Nanobody substitutions at an interface with FliT

The target is the flagellar assembly protein FliT: MNRLISLYNITEELYDLLQQETDSKEREALIAKVNNLMEERGEQMDLLSPPYSEAEKATAQEVIRLNQLIEQCMLSLFDALKLEMKQMKKQKQSNRKYANPYETIQARDGMFLDRKK

The starting nanobody, numbered sequentially rather than by an antibody scheme: DVQLVESGGGLVQPGGSLRLSCAASGFTKSIKVMSWFRQAPGKEREFIGAIYVIFGLTYYADSEKGRFTISRDNSKNTLYLQMNSLRPEDTAVYYCAASRNFFVSTPEFGAYWGQGTLVTVSS

Predicted structure:
């Protein structure tokens, strides 16, 4: 019995989701799906405890490997969002002064970018 | 919240060794990952490696050459970095980080950071 299979499947699903090409119109929906999978993954992690079998350790190593790829995808997504917000500010400055819509995201200490928070 | 305090930095000769400590305090139960970074003067912060707390498994940056070992003392909530065969290019401020999600490398993902400890490797 390998208790980490569900965690691996969620991790793989998260990676596959992040491989989708999206434009700025679809990005909010993508972020919502990512946050849901991240929450589900956290719940599965909370069910796990040592000791782990050799098969389970091998699965954990694969989860960690996928997670490194996911993190790079998330960094790219976050950088794209920051750039879009910066360009919206430039456009609005040339027309009129506006409030910074990005402030809510950046003001969350120690928290992942999450609409629920 | 979580507070992280690094210690153990100092001046060391090339070829020497140091062990850095990072003491975690506060609300630490939900920490999933603890990690080490460093930042040399004029350079960007560089990931060294991490320990995935729930698995007890370590992961090191591809650039890591095996001179550094990460470990953790669960009873003291303390993360360690054992550095051997130190070189002048290892001179940097070393930072401990902790995360409640499974990500290690960016402030945007909610990591907690220590204030850093300076390591100087000089002949």
């Amino acid at each position: 019995m390998n208790r980490l299979i569900s965690l691996y499947n969620i991790t793989e699903e998260l990676y596959d989701l992040l491989q989708q090409e999206t434009d700025s119109k679809e990005r909010e929906a993508l972020i919502a799906k990512v946050n849901n999978l991240m929450e589900e993954r956290g719940e599965q992690m909370d069910l796990l405890s040592p000791p782990y079998s050799e098969a389970e350790k091998a699965t954990a190593q694969e989860v960690i490997r996928l997670n490194q790829l996911i993190e790079q995808c998330m960094l790219s997504l976050f950088d794209a969002l920051k750039l879009e917000m910066k360009q919206m500010k430039k456009q609005k400055q040339s027309n009129r002064k506006y409030a910074n819509p990005y402030e809510t995201i950046q003001a969350r200490d120690g928290m992942f970018l999450d609409r629920k928070k | 919240d979580v507070q992280l305090v690094e210690s153990g930095g100092g001046l060391v000769q090339p070829g020497g060794s140091l062990r850095l400590s990072c003491a975690a305090s506060g609300f630490t139960k939900s920490i999933k990952v603890m990690s080490w970074f460093r930042q040399a003067p004029g350079k960007e912060r560089e990931f060294i490696g991490a320990i995935y707390v729930i698995f007890g498994l370590t992961y090191y940056a591809d650039s890591e050459k095996g001179r550094f070992t990460i470990s953790r003392d669960n009873s003291k909530n303390t993360l360690y970095l054992q550095m051997n065969s130190l070189r002048p290019e290892d001179t940097a401020v070393y930072y401990c980080a902790a995360s409640r999600n499974f990500f290690v490398s960016t402030p945007e993902f909610g990591a907690y950071w220590g204030q850093g400890t300076l390591v100087t490797v000089s002949s």

None of these binders has been made or tested, and both the structures and the effects on binding are computed predictions.

What does F102L, in the binder's CDR3 loop, do? It is predicted to strengthen binding, and this candidate becomes the incumbent, the design that the next substitution is made on and compared with. Phe102 lies against the target's Arg41, Met45, Val63, Ile64 and Asn67. Leucine gives up Val63 and Ile64 but keeps the rest, including a backbone hydrogen bond to Asn67. The binder's Phe55 also loses touch with the target's Tyr52. Lost contacts do not explain a gain, though a smaller, more flexible side chain may sit more easily between these helices.

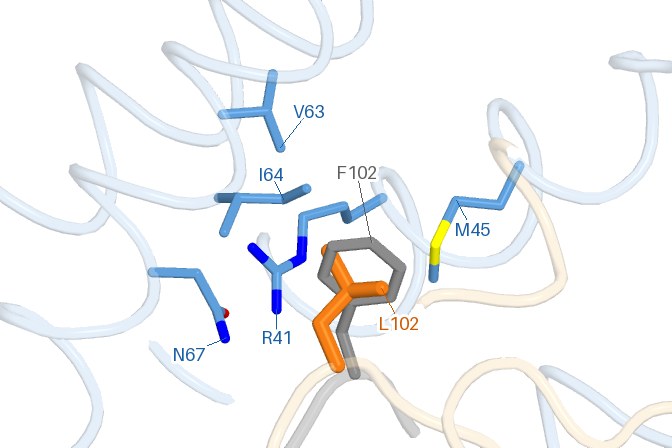
F102L is shown with the old side chain in gray, the new one in orange, and the target's Arg41, Met45, Val63, Ile64 and Asn67 in blue. These views use one predicted model apiece and draw its polar contacts as dashes; some don't hold up in repeat predictions, and the text doesn't count them.

How does the charge reversal E108K in CDR3 fare? Predicted binding stays about the same, and the incumbent stands. Lysine rests against the target's Phe78 just as glutamate does, while the binder's Leu57 loses contact with the target's Ala60. Both side chains have a hydrocarbon stem that can lie on an aromatic ring, which may matter more here than the charge at the tip.

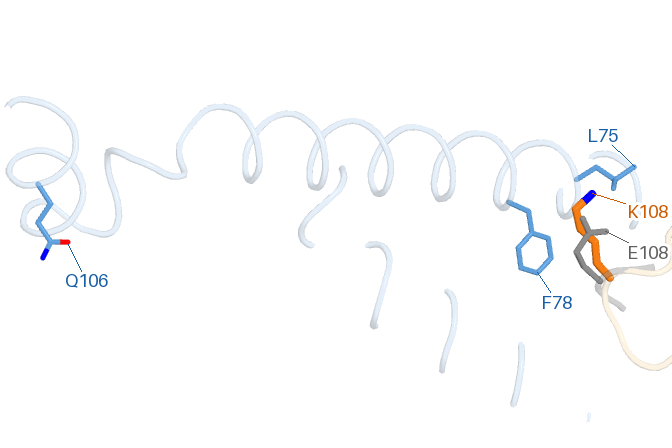
E108K appears beside the target's Leu75, Phe78 and Gln106.

What happens with K32S, in CDR1? It is predicted to leave binding essentially unchanged and is not kept. The binder's Lys32 leans on the target's Met45 and forms a salt bridge with Asp46. The short, neutral serine loses that bridge and only grazes Met45. The ion pair seems to add little, perhaps because water competes well for both charges.

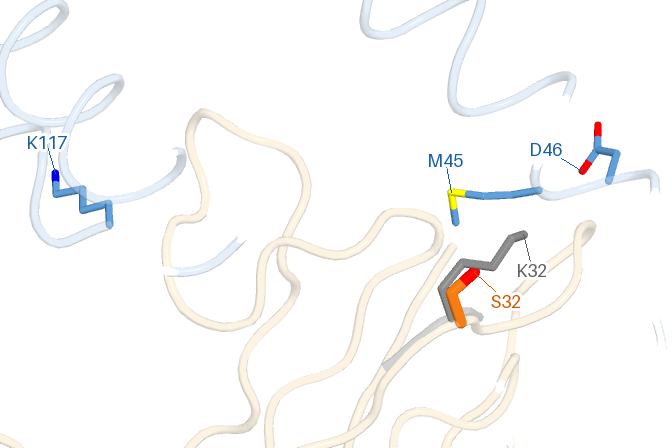
K32S is drawn with Met45, Asp46 and Lys117 of the target.

What is the effect of E108Q, which turns an acid into an amide? The candidate is predicted to bind about as well as the incumbent, so Glu108 stays. Glutamine keeps the contact with the target's Phe78, and as the pose shifts the binder's Asn101 meets the target's Met38. With negative, positive and neutral side chains faring alike, this position shows no evident preference for charge.

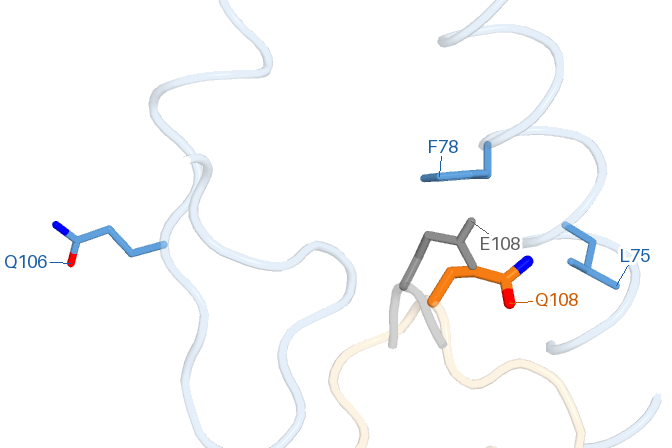
The close-up of E108Q includes the target's Leu75, Phe78 and Gln106.

Does S30M, in CDR1, alter binding? The prediction shows no real change, and the substitution is set aside. Although the pose moves, neither serine nor methionine makes a lasting contact with FliT. A longer hydrophobic side chain presumably has little to offer without a surface to bury itself against.

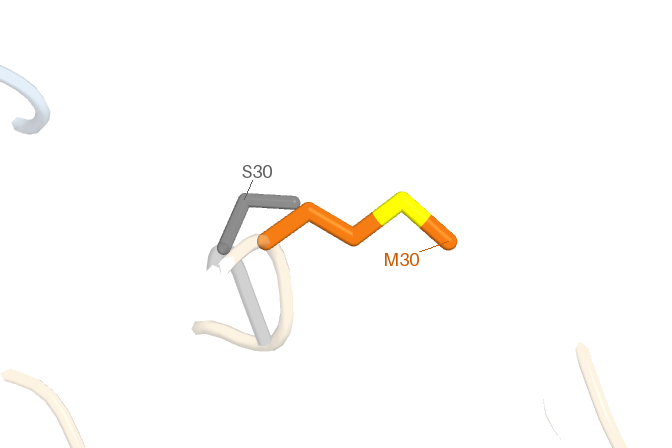
S30M is shown with the old binder laid onto the new pose and no target residue near enough to draw.

How does L102Y, in CDR3, compare with the incumbent? It is predicted to weaken binding, so Leu102 remains. Tyrosine keeps the target's Met45 and Asn67, along with the backbone hydrogen bond, but loses Arg41. Elsewhere the binder's Phe55, Tyr59 and Arg100 pick up the target's Tyr52, Ile64 and Met111 respectively, and the binder's Lys32 loses its salt bridge to Asp46 of FliT. Both aromatic residues tried here fare worse than leucine, which suggests that the site suits a compact aliphatic side chain better than a rigid ring.

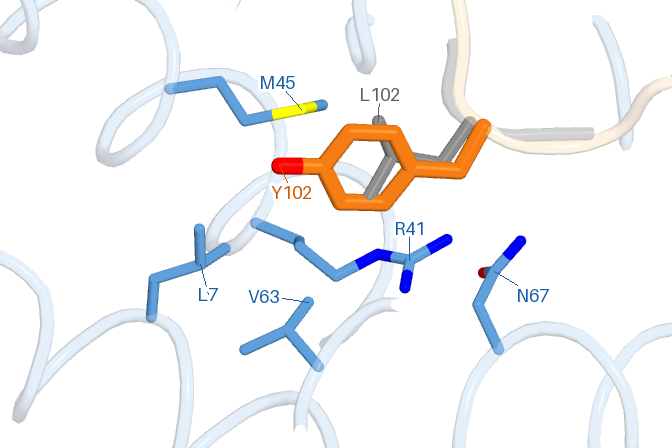
L102Y is seen among the target's Leu7, Arg41, Met45, Val63 and Asn67.

What comes of V104L, also in CDR3? Binding is predicted to hold level, and the incumbent is retained. Valine and leucine both hydrogen-bond to the target's Glu71 through the backbone, an interaction that needs no particular side chain. The binder's Thr106 loses its own backbone bond to Glu71, at no apparent cost.

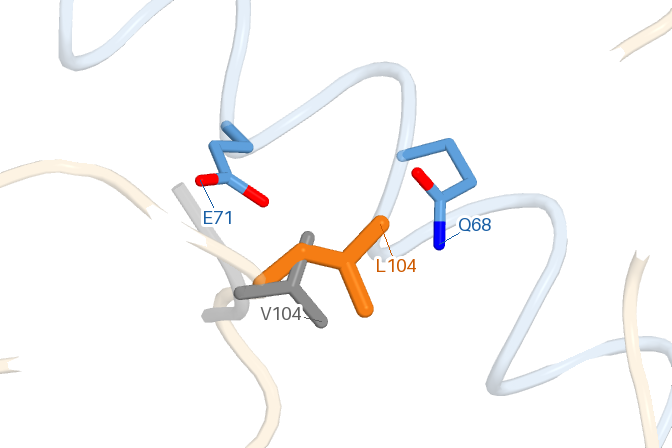
V104L appears with the target's Gln68 and Glu71.

What do F55Y in CDR2 and F103E in CDR3 do together? The pair is predicted to weaken binding, and neither is carried forward. Like the phenylalanine it replaces, Tyr55 touches the target's Leu4, Leu7, Ala60 and Ile64. Glu103 keeps the target's Met38, Asn67 and Glu71, trades Ile70 for Met74, and adds a salt bridge to Arg41 and a hydrogen bond to Asn67.

In the shifted pose, the binder's Tyr59 hydrogen-bonds to the target's Gln68, and its Asn101 touches the target's Met38 and bonds to that residue's backbone. However, the binder's Leu57 leaves the target's Ala60, and its Thr106 loses its hydrogen bonds to the target's Glu71. Placing a carboxylate among methionines and near another glutamate may cost more than the new bonds repay, but this candidate cannot separate the two substitutions.

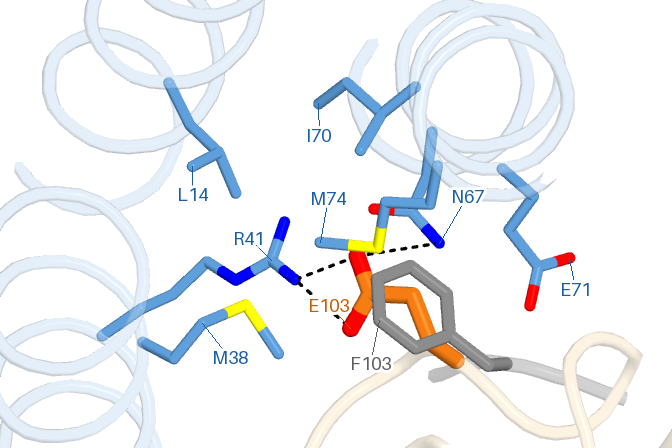
F103E is drawn with the target's Leu14, Met38, Arg41, Asn67, Ile70, Glu71 and Met74.

How does the design respond to S105H, in CDR3? Predicted binding is much as before, so Ser105 stays. Serine hydrogen-bonds to the target's Glu71 through both backbone and side chain. In a shifted pose, histidine keeps the backbone bond, lies against Glu71 and hydrogen-bonds to the target's Gln68 instead, apparently an even trade.

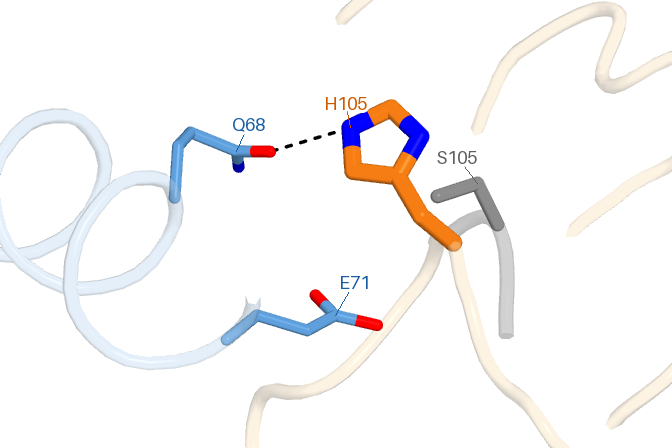
S105H is shown next to Gln68 and Glu71 of the target.

Does N101T, in CDR3, make a difference? It is predicted neither to strengthen nor to weaken binding appreciably, and it is not adopted. The binder's Asn101 touches the target's Asp109, whereas threonine finds no consistent partner. The pose shifts so that the binder's Tyr59 meets the target's Ile64 and hydrogen-bonds to Gln68. These gains may offset the loss, or none of these contacts may matter much.

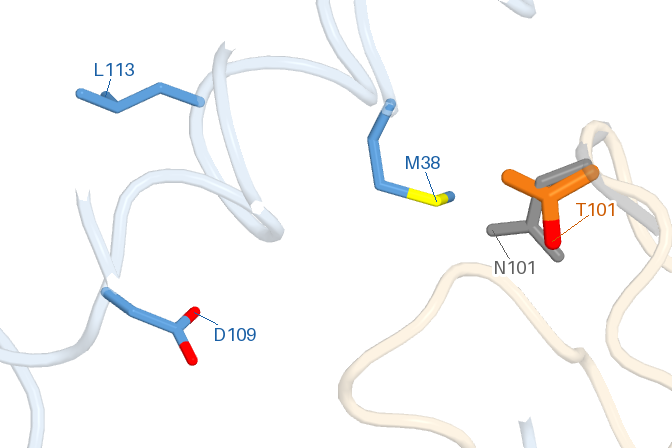
The view of N101T includes the target's Met38, Asp109 and Leu113.

What about E108V, which puts a branched hydrocarbon in place of the acid? The effect on predicted binding is negligible, and the incumbent stands. Valine also rests on the target's Phe78, while the pose moves and the binder's Thr106 loses a hydrogen bond to the target's Glu71. Every residue tried at this position reaches Phe78, which may be why they are interchangeable.

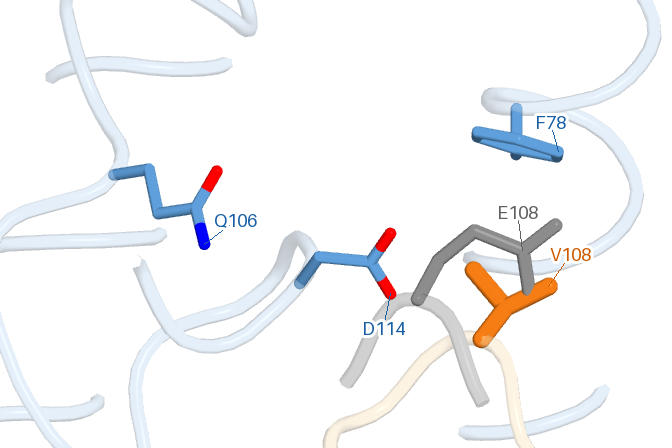
E108V appears with the target's Phe78, Gln106 and Asp114.

What follows from A111D, near the end of CDR3? This substitution is predicted to strengthen binding, and it joins F102L in the new incumbent. The binder's Ala111 has no stable contact with FliT, and aspartate only brushes the target's Met111. The pose shifts, bringing the binder's Phe109 against the target's Glu71. Aspartate's own contact hardly explains the gain, so it may act indirectly on how the loop sits.

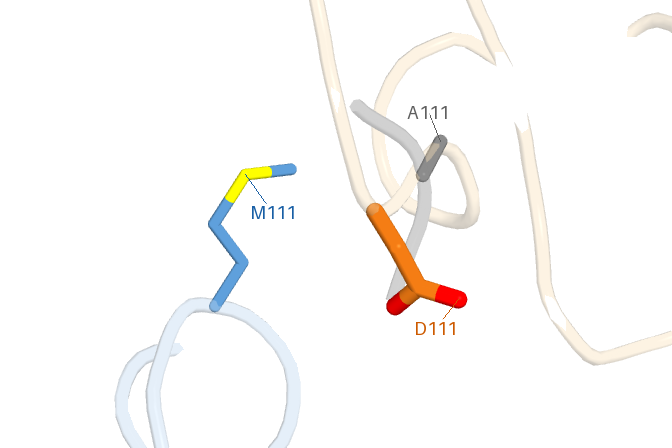
The binder's A111D is shown with the target's Met111.

How does F109P, in the same loop, fare? It is predicted to weaken binding greatly and is discarded. The binder's Phe109 spreads across the target's Glu71, Met74, Leu75 and Phe78. Proline loses all of these and merely skims the target's Arg115, and the binder's Thr106 no longer nestles against Glu71. Uncovering this largely hydrophobic patch is a likely cause, and proline's constrained backbone may also distort the loop.

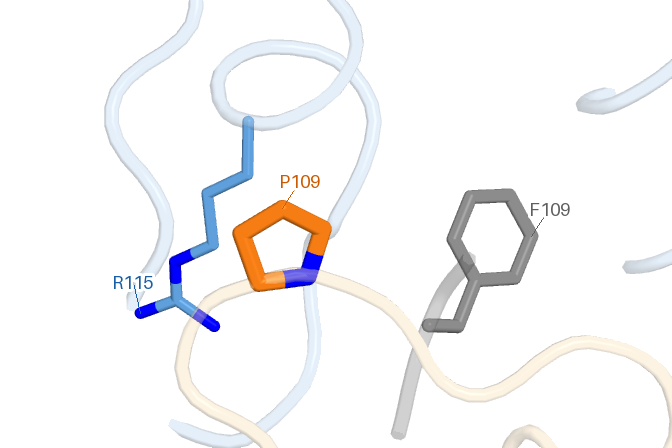
F109P is drawn with the target's Arg115, with the old binder laid onto the new pose.

What results when F55M in CDR2 is combined with V104G in CDR3? The combination is predicted to strengthen binding, and both substitutions enter the incumbent. Met55 keeps the target's Leu4 and Ala60 but exchanges Leu7 and Ile64 for the target's Tyr52, Glu56 and Lys57. Gly104 preserves the backbone hydrogen bond to the target's Glu71. As the pose shifts, the binder's Asn101 and Glu108 gain contact with the target's Met38 and Phe78 respectively, while the binder's Ile54 loses its backbone bond to the target's Tyr52. Flexible methionine may follow this surface better than a ring, and glycine may ease a turn in CDR3, but neither can be credited alone.

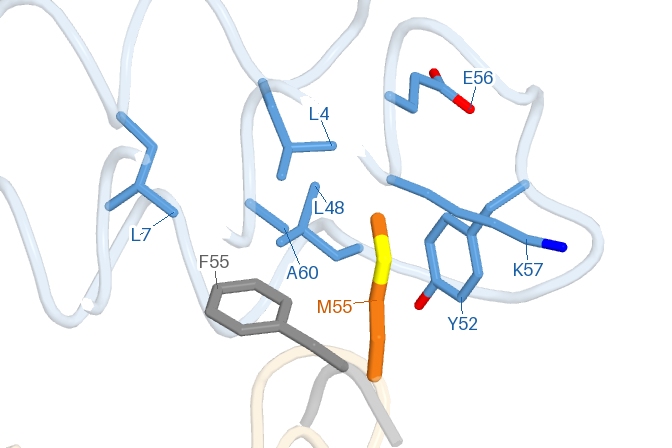
F55M is seen among the target's Leu4, Leu7, Leu48, Tyr52, Glu56, Lys57 and Ala60.

What is the effect of Y52F in the binder's CDR2? Binding is predicted to weaken sharply, so the tyrosine stays. It lies on the target's Ile64 and hydrogen-bonds to Gln68. Phenylalanine keeps Ile64 and adds Ala60, but has no hydroxyl for that bond. The binder's Ile54 and Tyr59 gain the target's Leu48 and Ile64 respectively, yet its Met55 loses the target's Glu56 and Lys57, and its Asn101 loses the target's Met38. The hydroxyl probably helps to position the binder in a way that extra hydrophobic contact cannot replace.

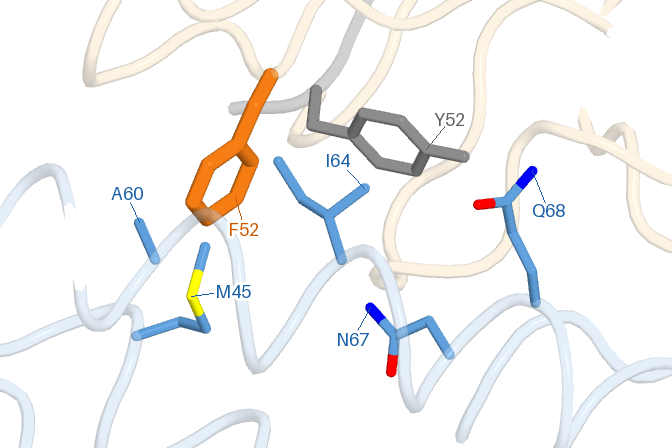
The binder's Y52F appears with the target's Met45, Ala60, Ile64, Asn67 and Gln68.

How does I54L, also in CDR2, compare? Predicted binding is about equal, and Ile54 is retained. Isoleucine touches the target's Met45, whereas leucine reaches Leu7, Ala60, Val63 and Ile64. Both find hydrophobic partners, and a longer list of neighbors need not mean a better fit.

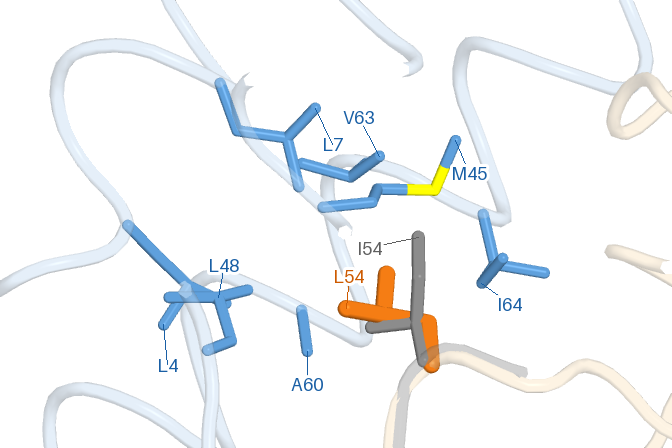
I54L is drawn with the target's Leu4, Leu7, Met45, Leu48, Ala60, Val63 and Ile64.

What does F103Y, in CDR3, do? It is predicted to weaken binding and is not kept. Both rings contact the target's Met38, Asn67, Ile70, Glu71 and Met74, so the contacts do not explain the difference. The added hydroxyl may have to shed water in this partly hydrophobic site without gaining a hydrogen bond in return.

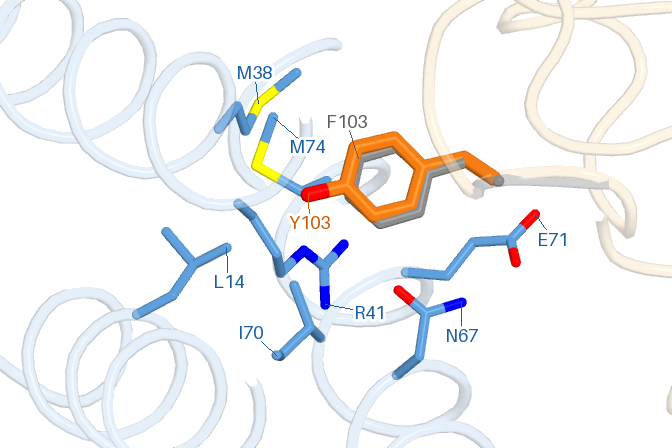
F103Y is shown among the target's Leu14, Met38, Arg41, Asn67, Ile70, Glu71 and Met74.

The best design of the series carries F55M, F102L, V104G and A111D. Its interface is modeled with confidence, and its predicted binding is far better than that of the start.

Its sequence is: DVQLVESGGGLVQPGGSLRLSCAASGFTKSIKVMSWFRQAPGKEREFIGAIYVIMGLTYYADSEKGRFTISRDNSKNTLYLQMNSLRPEDTAVYYCAASRNLFGSTPEFGDYWGQGTLVTVSS

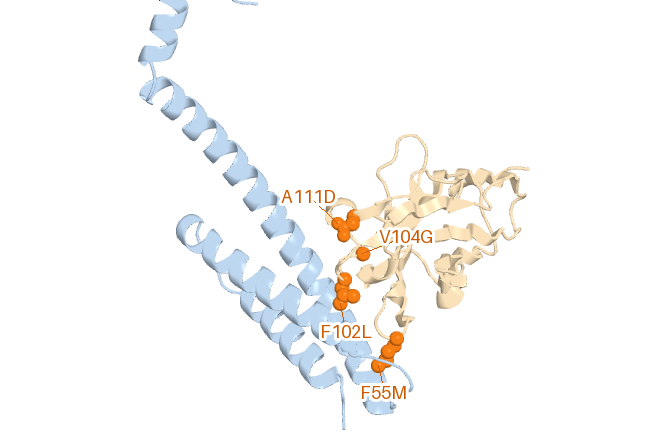
The whole final complex is shown with the target in pale blue, the binder in pale orange, and the side chains that differ from the start as orange spheres.

Against FliT, the predictions favor hydrophobic contact with the helices from CDR2 and CDR3, together with hydrogen bonds to the target's Asn67, Gln68 and Glu71. The clearest anchors are the binder's Tyr52, whose hydroxyl reaches the target's Gln68, and its Phe109, whose ring covers the target's Met74, Leu75 and Phe78. Leucine is preferred to an aromatic residue at binder position 102, and phenylalanine to tyrosine at 103. Met55 and Gly104 are favored as a pair, and Asp111 is favored despite making little direct contact.

Binder positions 30, 32, 54, 101, 105 and 108 tolerate the substitutions tried, with no predicted gain. The predictions argue against removing the hydroxyl at 52, putting proline at 109, returning a ring to 102, or adding polarity at 103, although glutamate there is seen only alongside another substitution.